User: A phenylalanine sits beside a proline on one strand of UPF0250 protein CBE42_06990, in the site facing a helical minibinder.

The target is: MNTENESLIDFPCDFPIKVIGKSDSDIDEHVVGILLKYVSTIYEGAVRSRRSKNGNYVALTITIKVTSQTQLDQIYQALGASDRVVMIL

The starting binder is: NASISRAIRRLLEEYPGLTERLIRRARSRRALGRLRQLLRALEAELERRAYPQVTTEEDKEFVREQLEEAVRMAQ

In silico complex, binder last:
Amino acid sequence: MNTENESLIDFPCDFPIKVIGKSDSDIDEHVVGILLKYVSTIYEGAVRSRRSKNGNYVALTITIKVTSQTQLDQIYQALGASDRVVMIL
Amino acid sequence: NASISRAIRRLLEEYPGLTERLIRRARSRRALGRLRQLLRALEAELERRAYPQVTTEEDKEFVREQLEEAVRMAQ
Repeated sequence: MNTENESLIDFPCDFPIKVIGKSDSDIDEHVVGILLKYVSTIYEGAVRSRRSKNGNYVALTITIKVTSQTQLDQIYQALGASDRVVMIL
Repeated sequence: NASISRAIRRLLEEYPGLTERLIRRARSRRALGRLRQLLRALEAELERRAYPQVTTEEDKEFVREQLEEAVRMAQ
């Protein structure tokens, strides 16, 4: 068996992905736009944000419905390709 | 580059036993799955993004707080 078949995550599930990005006026729109390429909907209450004290960074916590490890891996890869994303948790 | 890799390694070093602590506190298979996904994400970051973007102590503490929150959410 490979590691994909032995995932510890039971899909489908609500997954709270956390993204730390550079603080600018549309970072949340940018991240949500990427996510919508892989998930069908993100409801308004699914996005939470917190700005760092000095204002340099923002942490977004976005609850998304994921259906497979492959989908989740694709999401992490797509976010990581963005220069505006500092860290994905 | 070595600067961002060093920053991520320092975060992991500041949290020795992060995996052990989460496993000890995990109450479900779902919590362990989230931990595994978190570790996969950190490994990928070390491989793909090596930029020293977080330099001030305040910003490092912000990142640490978000990591701690991610660990809590995995429970």

How are its mutations judged?

Expert: Nothing is measured in a lab: the structures are computed, and each effect is called from how a prediction rates the interface. Mutations are always in the binder, and each candidate is compared with the parent, the best design so far.

User: What does Arg29Gln + Arg34Tyr + Asp59Leu do?

Expert: It is predicted to be deleterious. On helix 2, position 29 loses its salt bridge to target Asp10, and Tyr34 lies against target Phe15 and Pro16 without the arginine's backbone hydrogen bonds. On helix 3, Leu59 cannot hydrogen-bond to target Asn54 and Asn56. These polar losses may outweigh the added nonpolar contact.

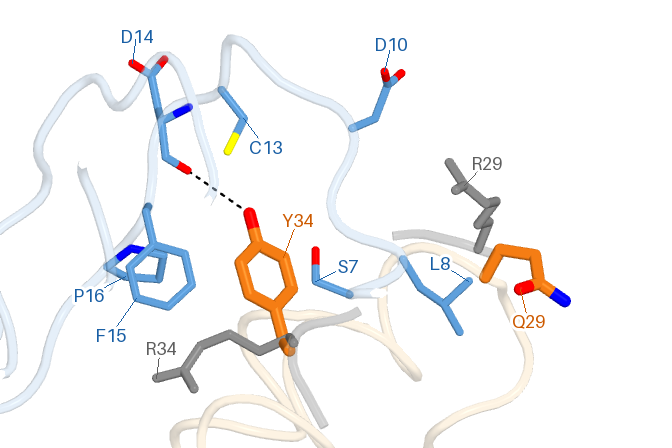
Arg34Tyr and Arg29Gln near target Leu8, Asp10, Phe15 and Pro16, with old side chains gray, new ones orange and target residues blue. The close-ups each come from a single predicted structure, whose polar contacts are dashed; the description keeps to bonds found in a majority of the models.

User: And Ala41Val + Arg49Gly + Gln66Ile?

Expert: The prediction is strongly deleterious, with no reliable placement of the binder. In the parent, Ala41 fits against target Tyr76, Gln66 hydrogen-bonds to target Lys18, and loop residue Arg49 has no lasting partner. Crowding at 41 or the lost bond at 66 could be responsible.

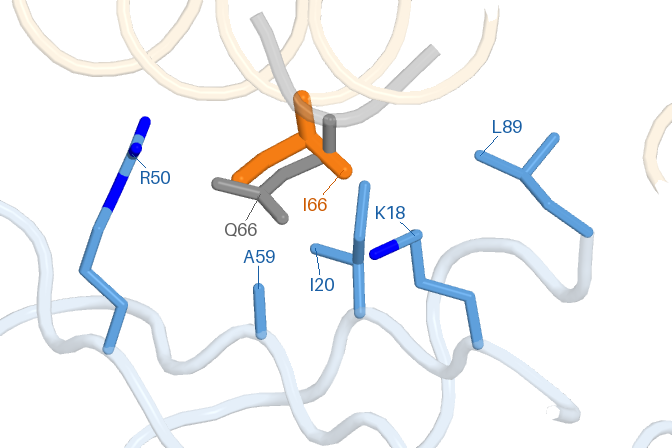
Gln66Ile with target Lys18, Ile20 and Ala59.

User: What about Arg29Gln + Val63Asp?

Expert: This pair is predicted to be strongly deleterious, leaving the binding mode uncertain. Val63 on helix 3 normally rests on target Ile20 and Met87. Since an earlier candidate stays docked with Gln29, a charge against those nonpolar residues is the likelier problem.

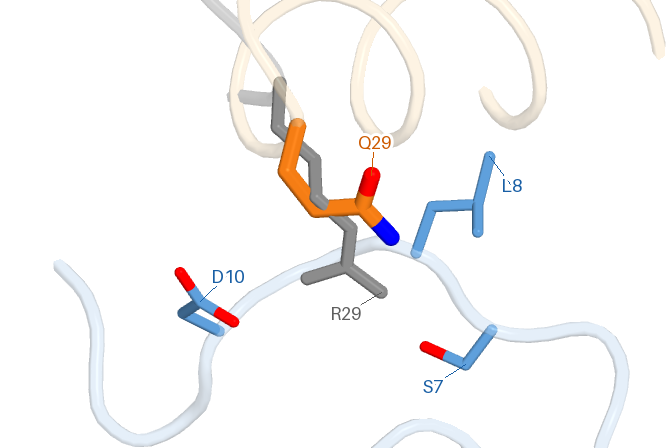
Arg29Gln with target Ser7, Leu8 and Asp10.

User: How does Ser3Ala + Arg34Phe + Lys60Met fare?

Expert: It is predicted to be strongly beneficial and becomes the parent. Phe34 gives up the arginine's backbone hydrogen bonds but nestles among target Ile9, Cys13, Phe15 and Pro16, a nonpolar patch suited to an aromatic ring. Positions 3 and 60 have no steady partners before or after, so Phe34 is the plausible source, though it is not tested alone. The earlier Tyr34, with different companion mutations, reaches less of this patch.

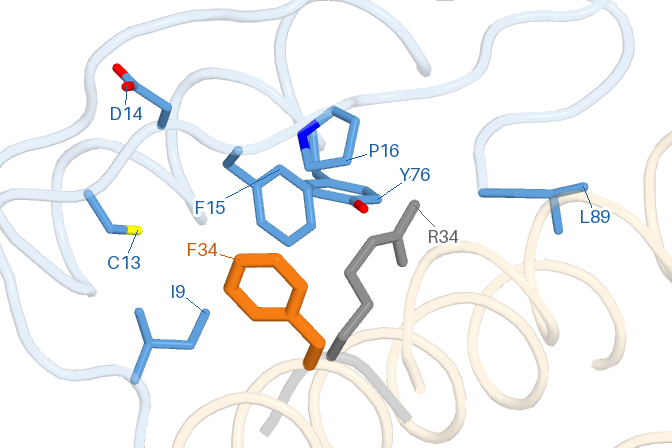
Arg34Phe with target Ile9, Cys13, Phe15 and Pro16.

User: From there, Phe34Asp + Arg40Met + Gln66Glu?

Expert: The effect is predicted to be strongly deleterious, and no dependable complex emerges. Aspartate offers the nonpolar patch a charge in place of a ring, methionine cannot keep Arg40's salt bridge to target Asp73, and Glu66 brings charge near target Ile20. Any of these could contribute.

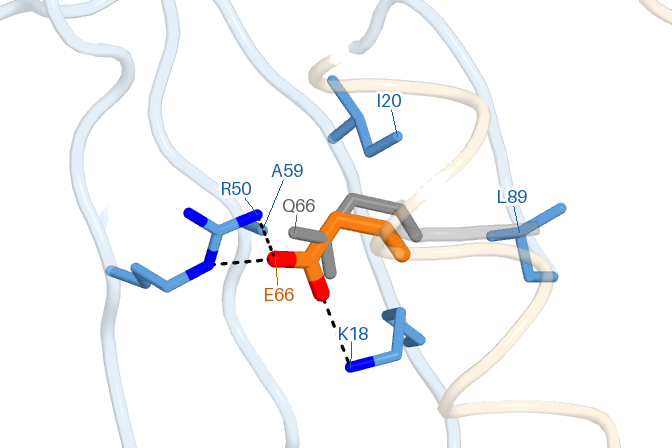
Gln66Glu with target Lys18, Ile20 and Ala59.

User: What happens with Leu32Lys + Glu58His + Val63Ala?

Expert: It is predicted to be neutral, so the parent stays. Position 32 remains free of steady contact. His58 leans on target Lys53, where glutamate only grazed target Asn54, while Ala63 no longer reaches target Ile20 and Met87. Position 63 seems to tolerate shrinking better than charge.

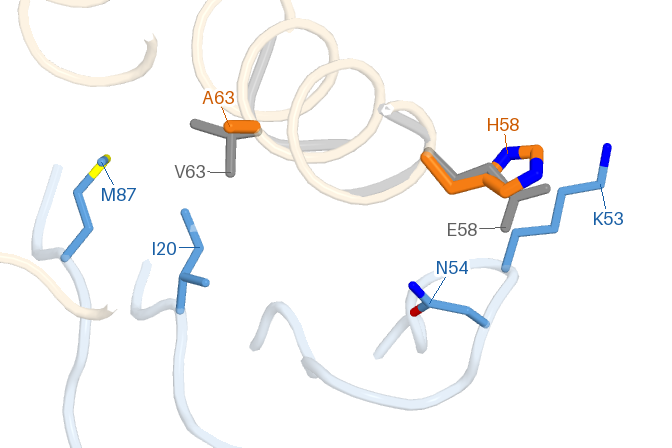
Glu58His and Val63Ala with target Ile20, Lys53, Asn54 and Met87.

User: And Arg40His + Asp59Trp?

Expert: That is predicted to be strongly deleterious, with no trustworthy docking. Histidine is shorter than arginine and mostly uncharged, a poor partner for target Asp73. Bulky tryptophan probably cannot reproduce Asp59's hydrogen bonds to target Asn54 and Asn56.

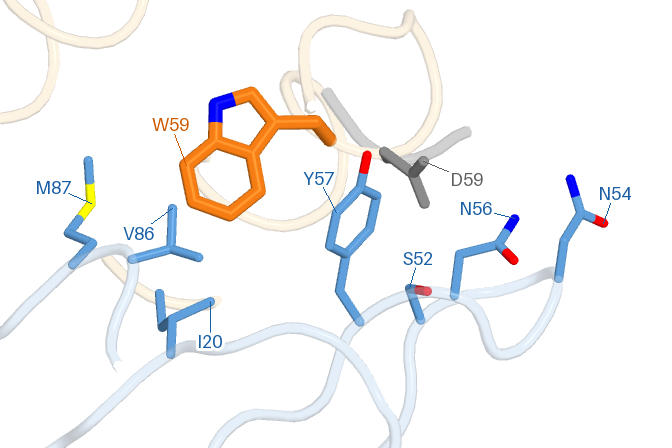
Asp59Trp with target Asn54, Asn56 and Tyr57.

User: What comes of Pro16Ala + Pro52Ala?

Expert: The pair is predicted to be beneficial and joins the parent. Neither position, in helix 1 and a loop respectively, holds the target before or after. Elsewhere, binder Arg48 gains contact with target Gly80 and a hydrogen bond to the backbone of target Val86, whose side chain binder Ala50 now meets. Removing rigid prolines may let the chain settle closer.

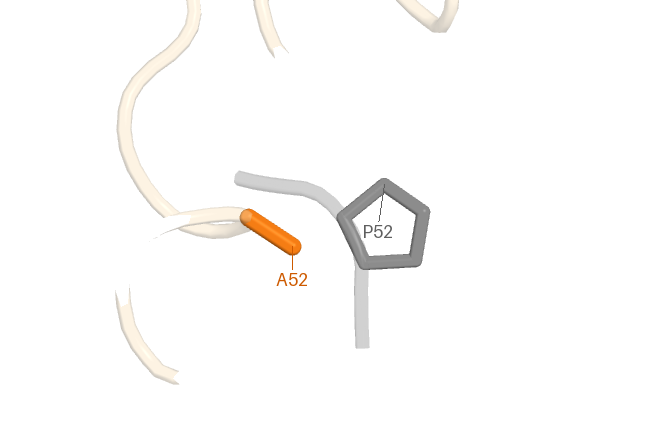
Pro52Ala, with no target residue near enough to draw.

User: Next, Phe62Tyr + Ala70Phe?

Expert: These helix 3 mutations are predicted to be deleterious. Tyr62 keeps much of the phenylalanine's seat and hydrogen-bonds to the backbone of target Arg50 and Ala59. Phe70 extends beyond target Leu89 to target Pro16 and Lys18. However, binder Phe34 loses target Ile9 and Cys13, so the extra bulk may displace existing packing.

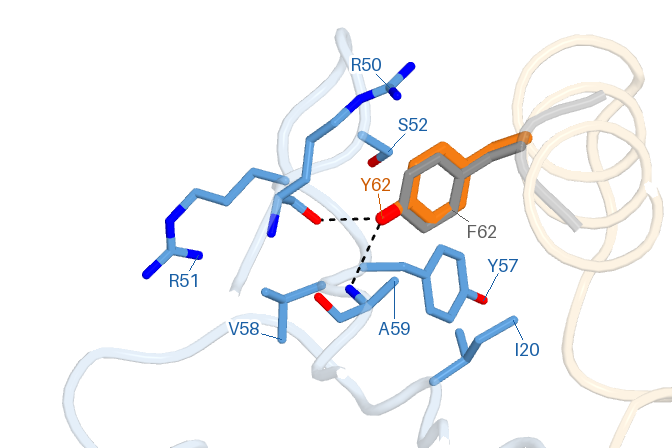
Phe62Tyr with target Arg50, Ser52, Tyr57 and Ala59.

User: How about Glu58Ile + Glu69Asp + Met73Phe?

Expert: Here the prediction is deleterious. Ile58 gains target Tyr57, but the shorter Asp69 keeps the salt bridge to target Lys18 while losing the one to target Arg48. Phe73 only brushes target Thr61, whereas methionine also covered target Pro16 and Lys18. Reach and flexibility appear useful at this end of helix 3.

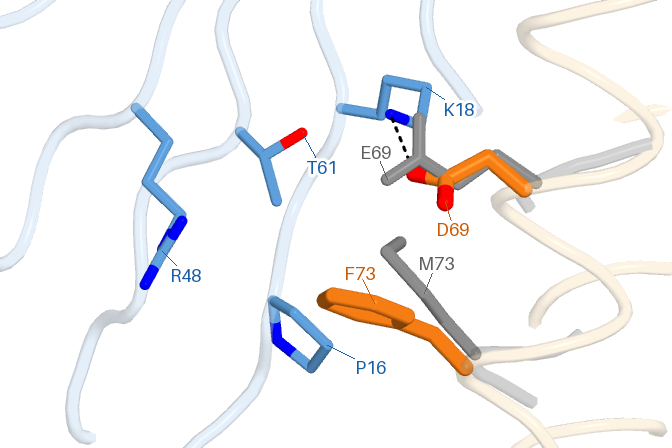
Met73Phe and Glu69Asp with target Pro16, Lys18, Arg48 and Thr61.

User: What of Arg48Lys + Leu67Val?

Expert: Together they are predicted to be neutral, and the parent is kept. Val67 still touches target Leu89. Lys48, ending helix 2, drops the arginine's hydrogen bonds to the backbone of target Gly80, Val85 and Val86. Those bonds therefore look dispensable, which weakens them as an explanation for the gain on removing the prolines.

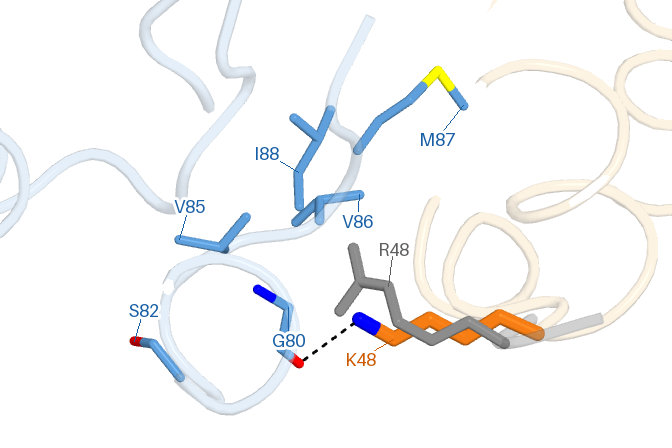
Arg48Lys with target Gly80, Val85 and Val86.

User: And Ala50Glu + Glu58Asp + Leu67Thr?

Expert: This candidate is predicted to be deleterious. Glu50 loses the alanine's contact with target Val86, and Thr67 scarcely reaches target Leu89. Position 58 stays marginal, beside target Lys53 and Asn54. Threonine is about the size of the tolerated valine, so polarity at 67 may matter, as may charge at 50.

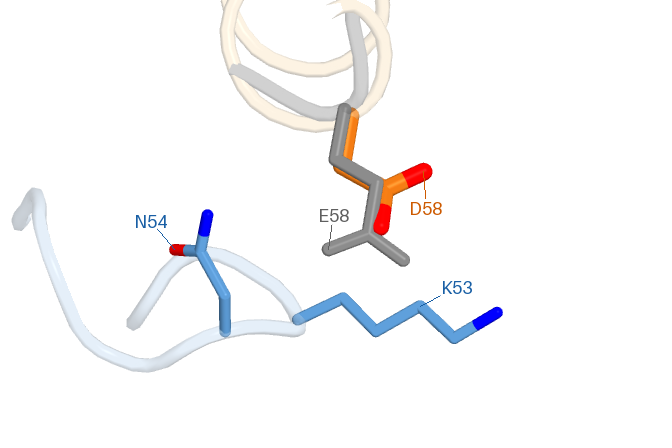
Glu58Asp with target Lys53 and Asn54.

User: What does Leu32Asp + Glu58Ala give?

Expert: It is predicted to be strongly deleterious, with the binder's position unresolved. The contacts do not explain this: Leu32 merely skims target Leu8, and Glu58 target Lys53 and Asn54. Aspartate might destabilize helix 2, but that is conjecture.

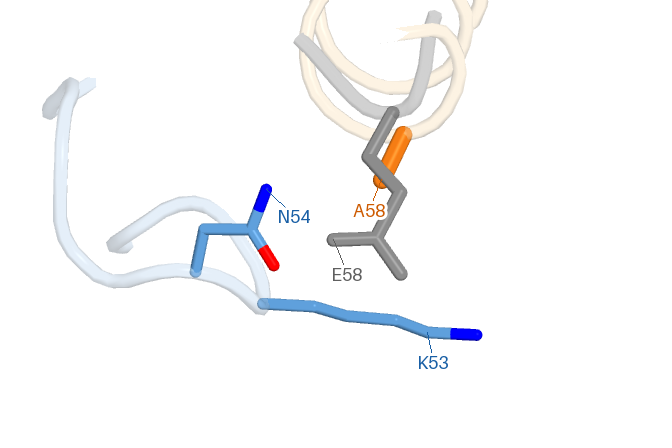
Glu58Ala with target Lys53 and Asn54.

User: Then Glu45Phe + Asp59Thr?

Expert: A deleterious effect is predicted. Phe45, on helix 2, covers target Val86 and Met87 but forfeits the glutamate's hydrogen bond to the backbone of target Ile88. Thr59 hydrogen-bonds to target Tyr57 instead of target Asn54 and Asn56. Every replacement of Asp59 so far accompanies a setback, suggesting those asparagine bonds matter, though none isolates it.

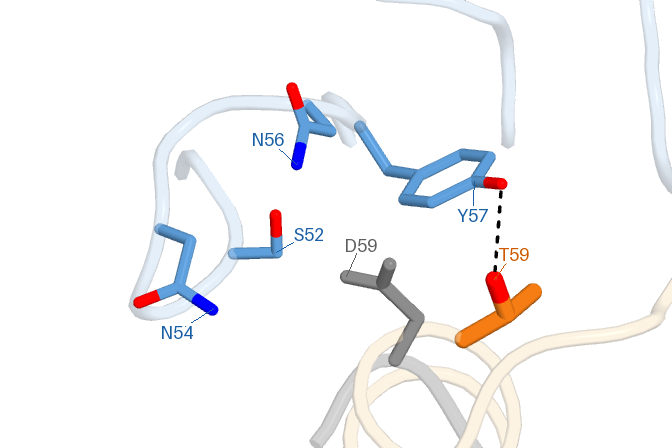
Asp59Thr with target Asn54, Asn56 and Tyr57.

User: What about Gly33Pro + Phe62Leu?

Expert: They are predicted to be strongly deleterious. Pro33 gains target Ile9 and Cys13, but its neighbor Phe34 loses that cysteine, and proline may distort helix 2. Leu62 picks up target Ile20 while abandoning target Arg50, Arg51 and Val58, so it probably fills this broad surface less well than a ring.

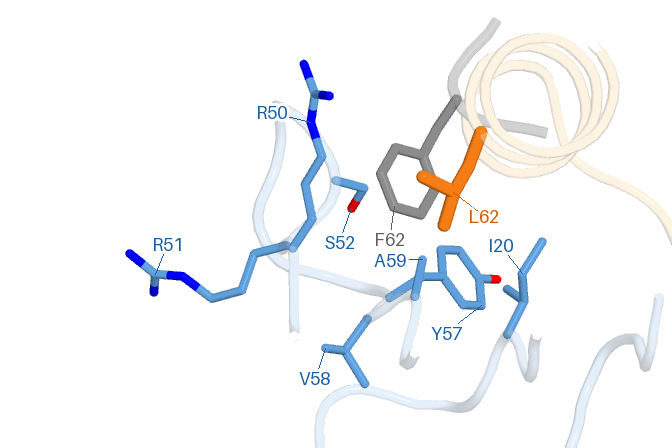
Phe62Leu with target Ile20, Arg50, Arg51, Tyr57 and Val58.

User: How does Leu12Gln + Leu38Met + Ala50Asn turn out?

Expert: The set is predicted to be strongly deleterious. Met38 keeps the leucine's contact with target Leu89, but Gln12 on helix 1 lets go of target Met87, and Asn50 of target Val86. Both put polar groups where nonpolar ones met the target, a plausible cause.

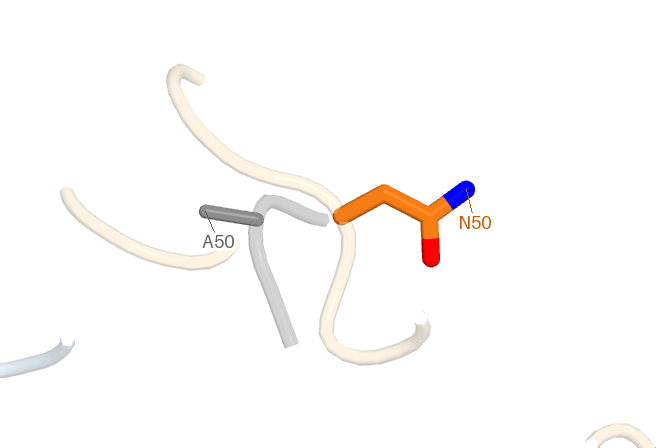
Ala50Asn, with the old binder laid onto the new pose and no target residue near enough to draw.

User: And Ile8Val + Glu45Ile?

Expert: That is predicted to be neutral and is not carried forward. Position 8, on helix 1, only grazes target Met87 either way. Ile45 keeps contact with that methionine without the hydrogen bond to target Ile88, so the bond appears optional.

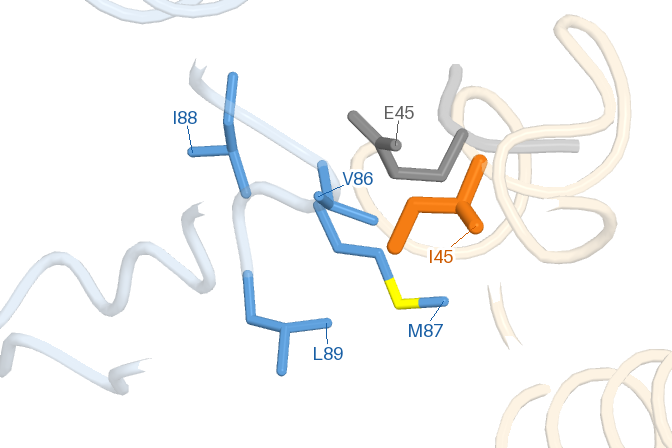
Glu45Ile with target Val86, Met87 and Ile88.

User: Which design is best overall?

Expert: The one carrying Ser3Ala + Pro16Ala + Arg34Phe + Pro52Ala + Lys60Met. It is predicted to be far better than the start, with a confidently modelled interface.

Its sequence is: NAAISRAIRRLLEEYAGLTERLIRRARSRRALGFLRQLLRALEAELERRAYAQVTTEEDMEFVREQLEEAVRMAQ

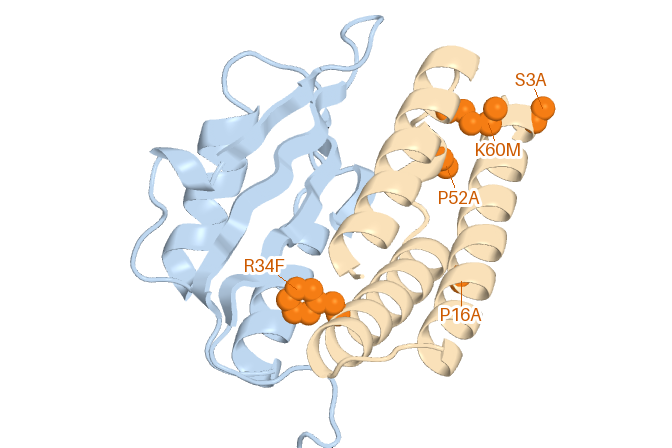
The final complex, target pale blue and binder pale orange, with side chains that differ from the start as orange spheres.

User: So what does this target want from a binder?

Expert: The predictions favor two phenylalanines: binder Phe34 against target Ile9, Cys13, Phe15 and Pro16, and binder Phe62 across the strands bearing target Arg50 and Tyr57. Between them, target Val86, Met87 and Leu89 suit nonpolar side chains at binder positions 12, 38, 50, 63 and 67, with room to shrink the last two. Flexible binder Met73 covers target Pro16 and Thr61.

Around this core, they favor keeping the binder's polar partners: Arg29 for target Asp10, Arg40 for target Asp73, Asp59 for target Asn54 and Asn56, Gln66 for target Lys18, and Glu69 for target Lys18 and Arg48. The hydrogen bonds from binder positions 45 and 48 look less important, and alanine is preferred to proline at 16 and 52.

Because the mutations come in groups, each preference is an inference. The predictions argue against charged or polar groups on the nonpolar patches, extra bulk at binder positions 41 and 70, aspartate at 32 and proline at 33.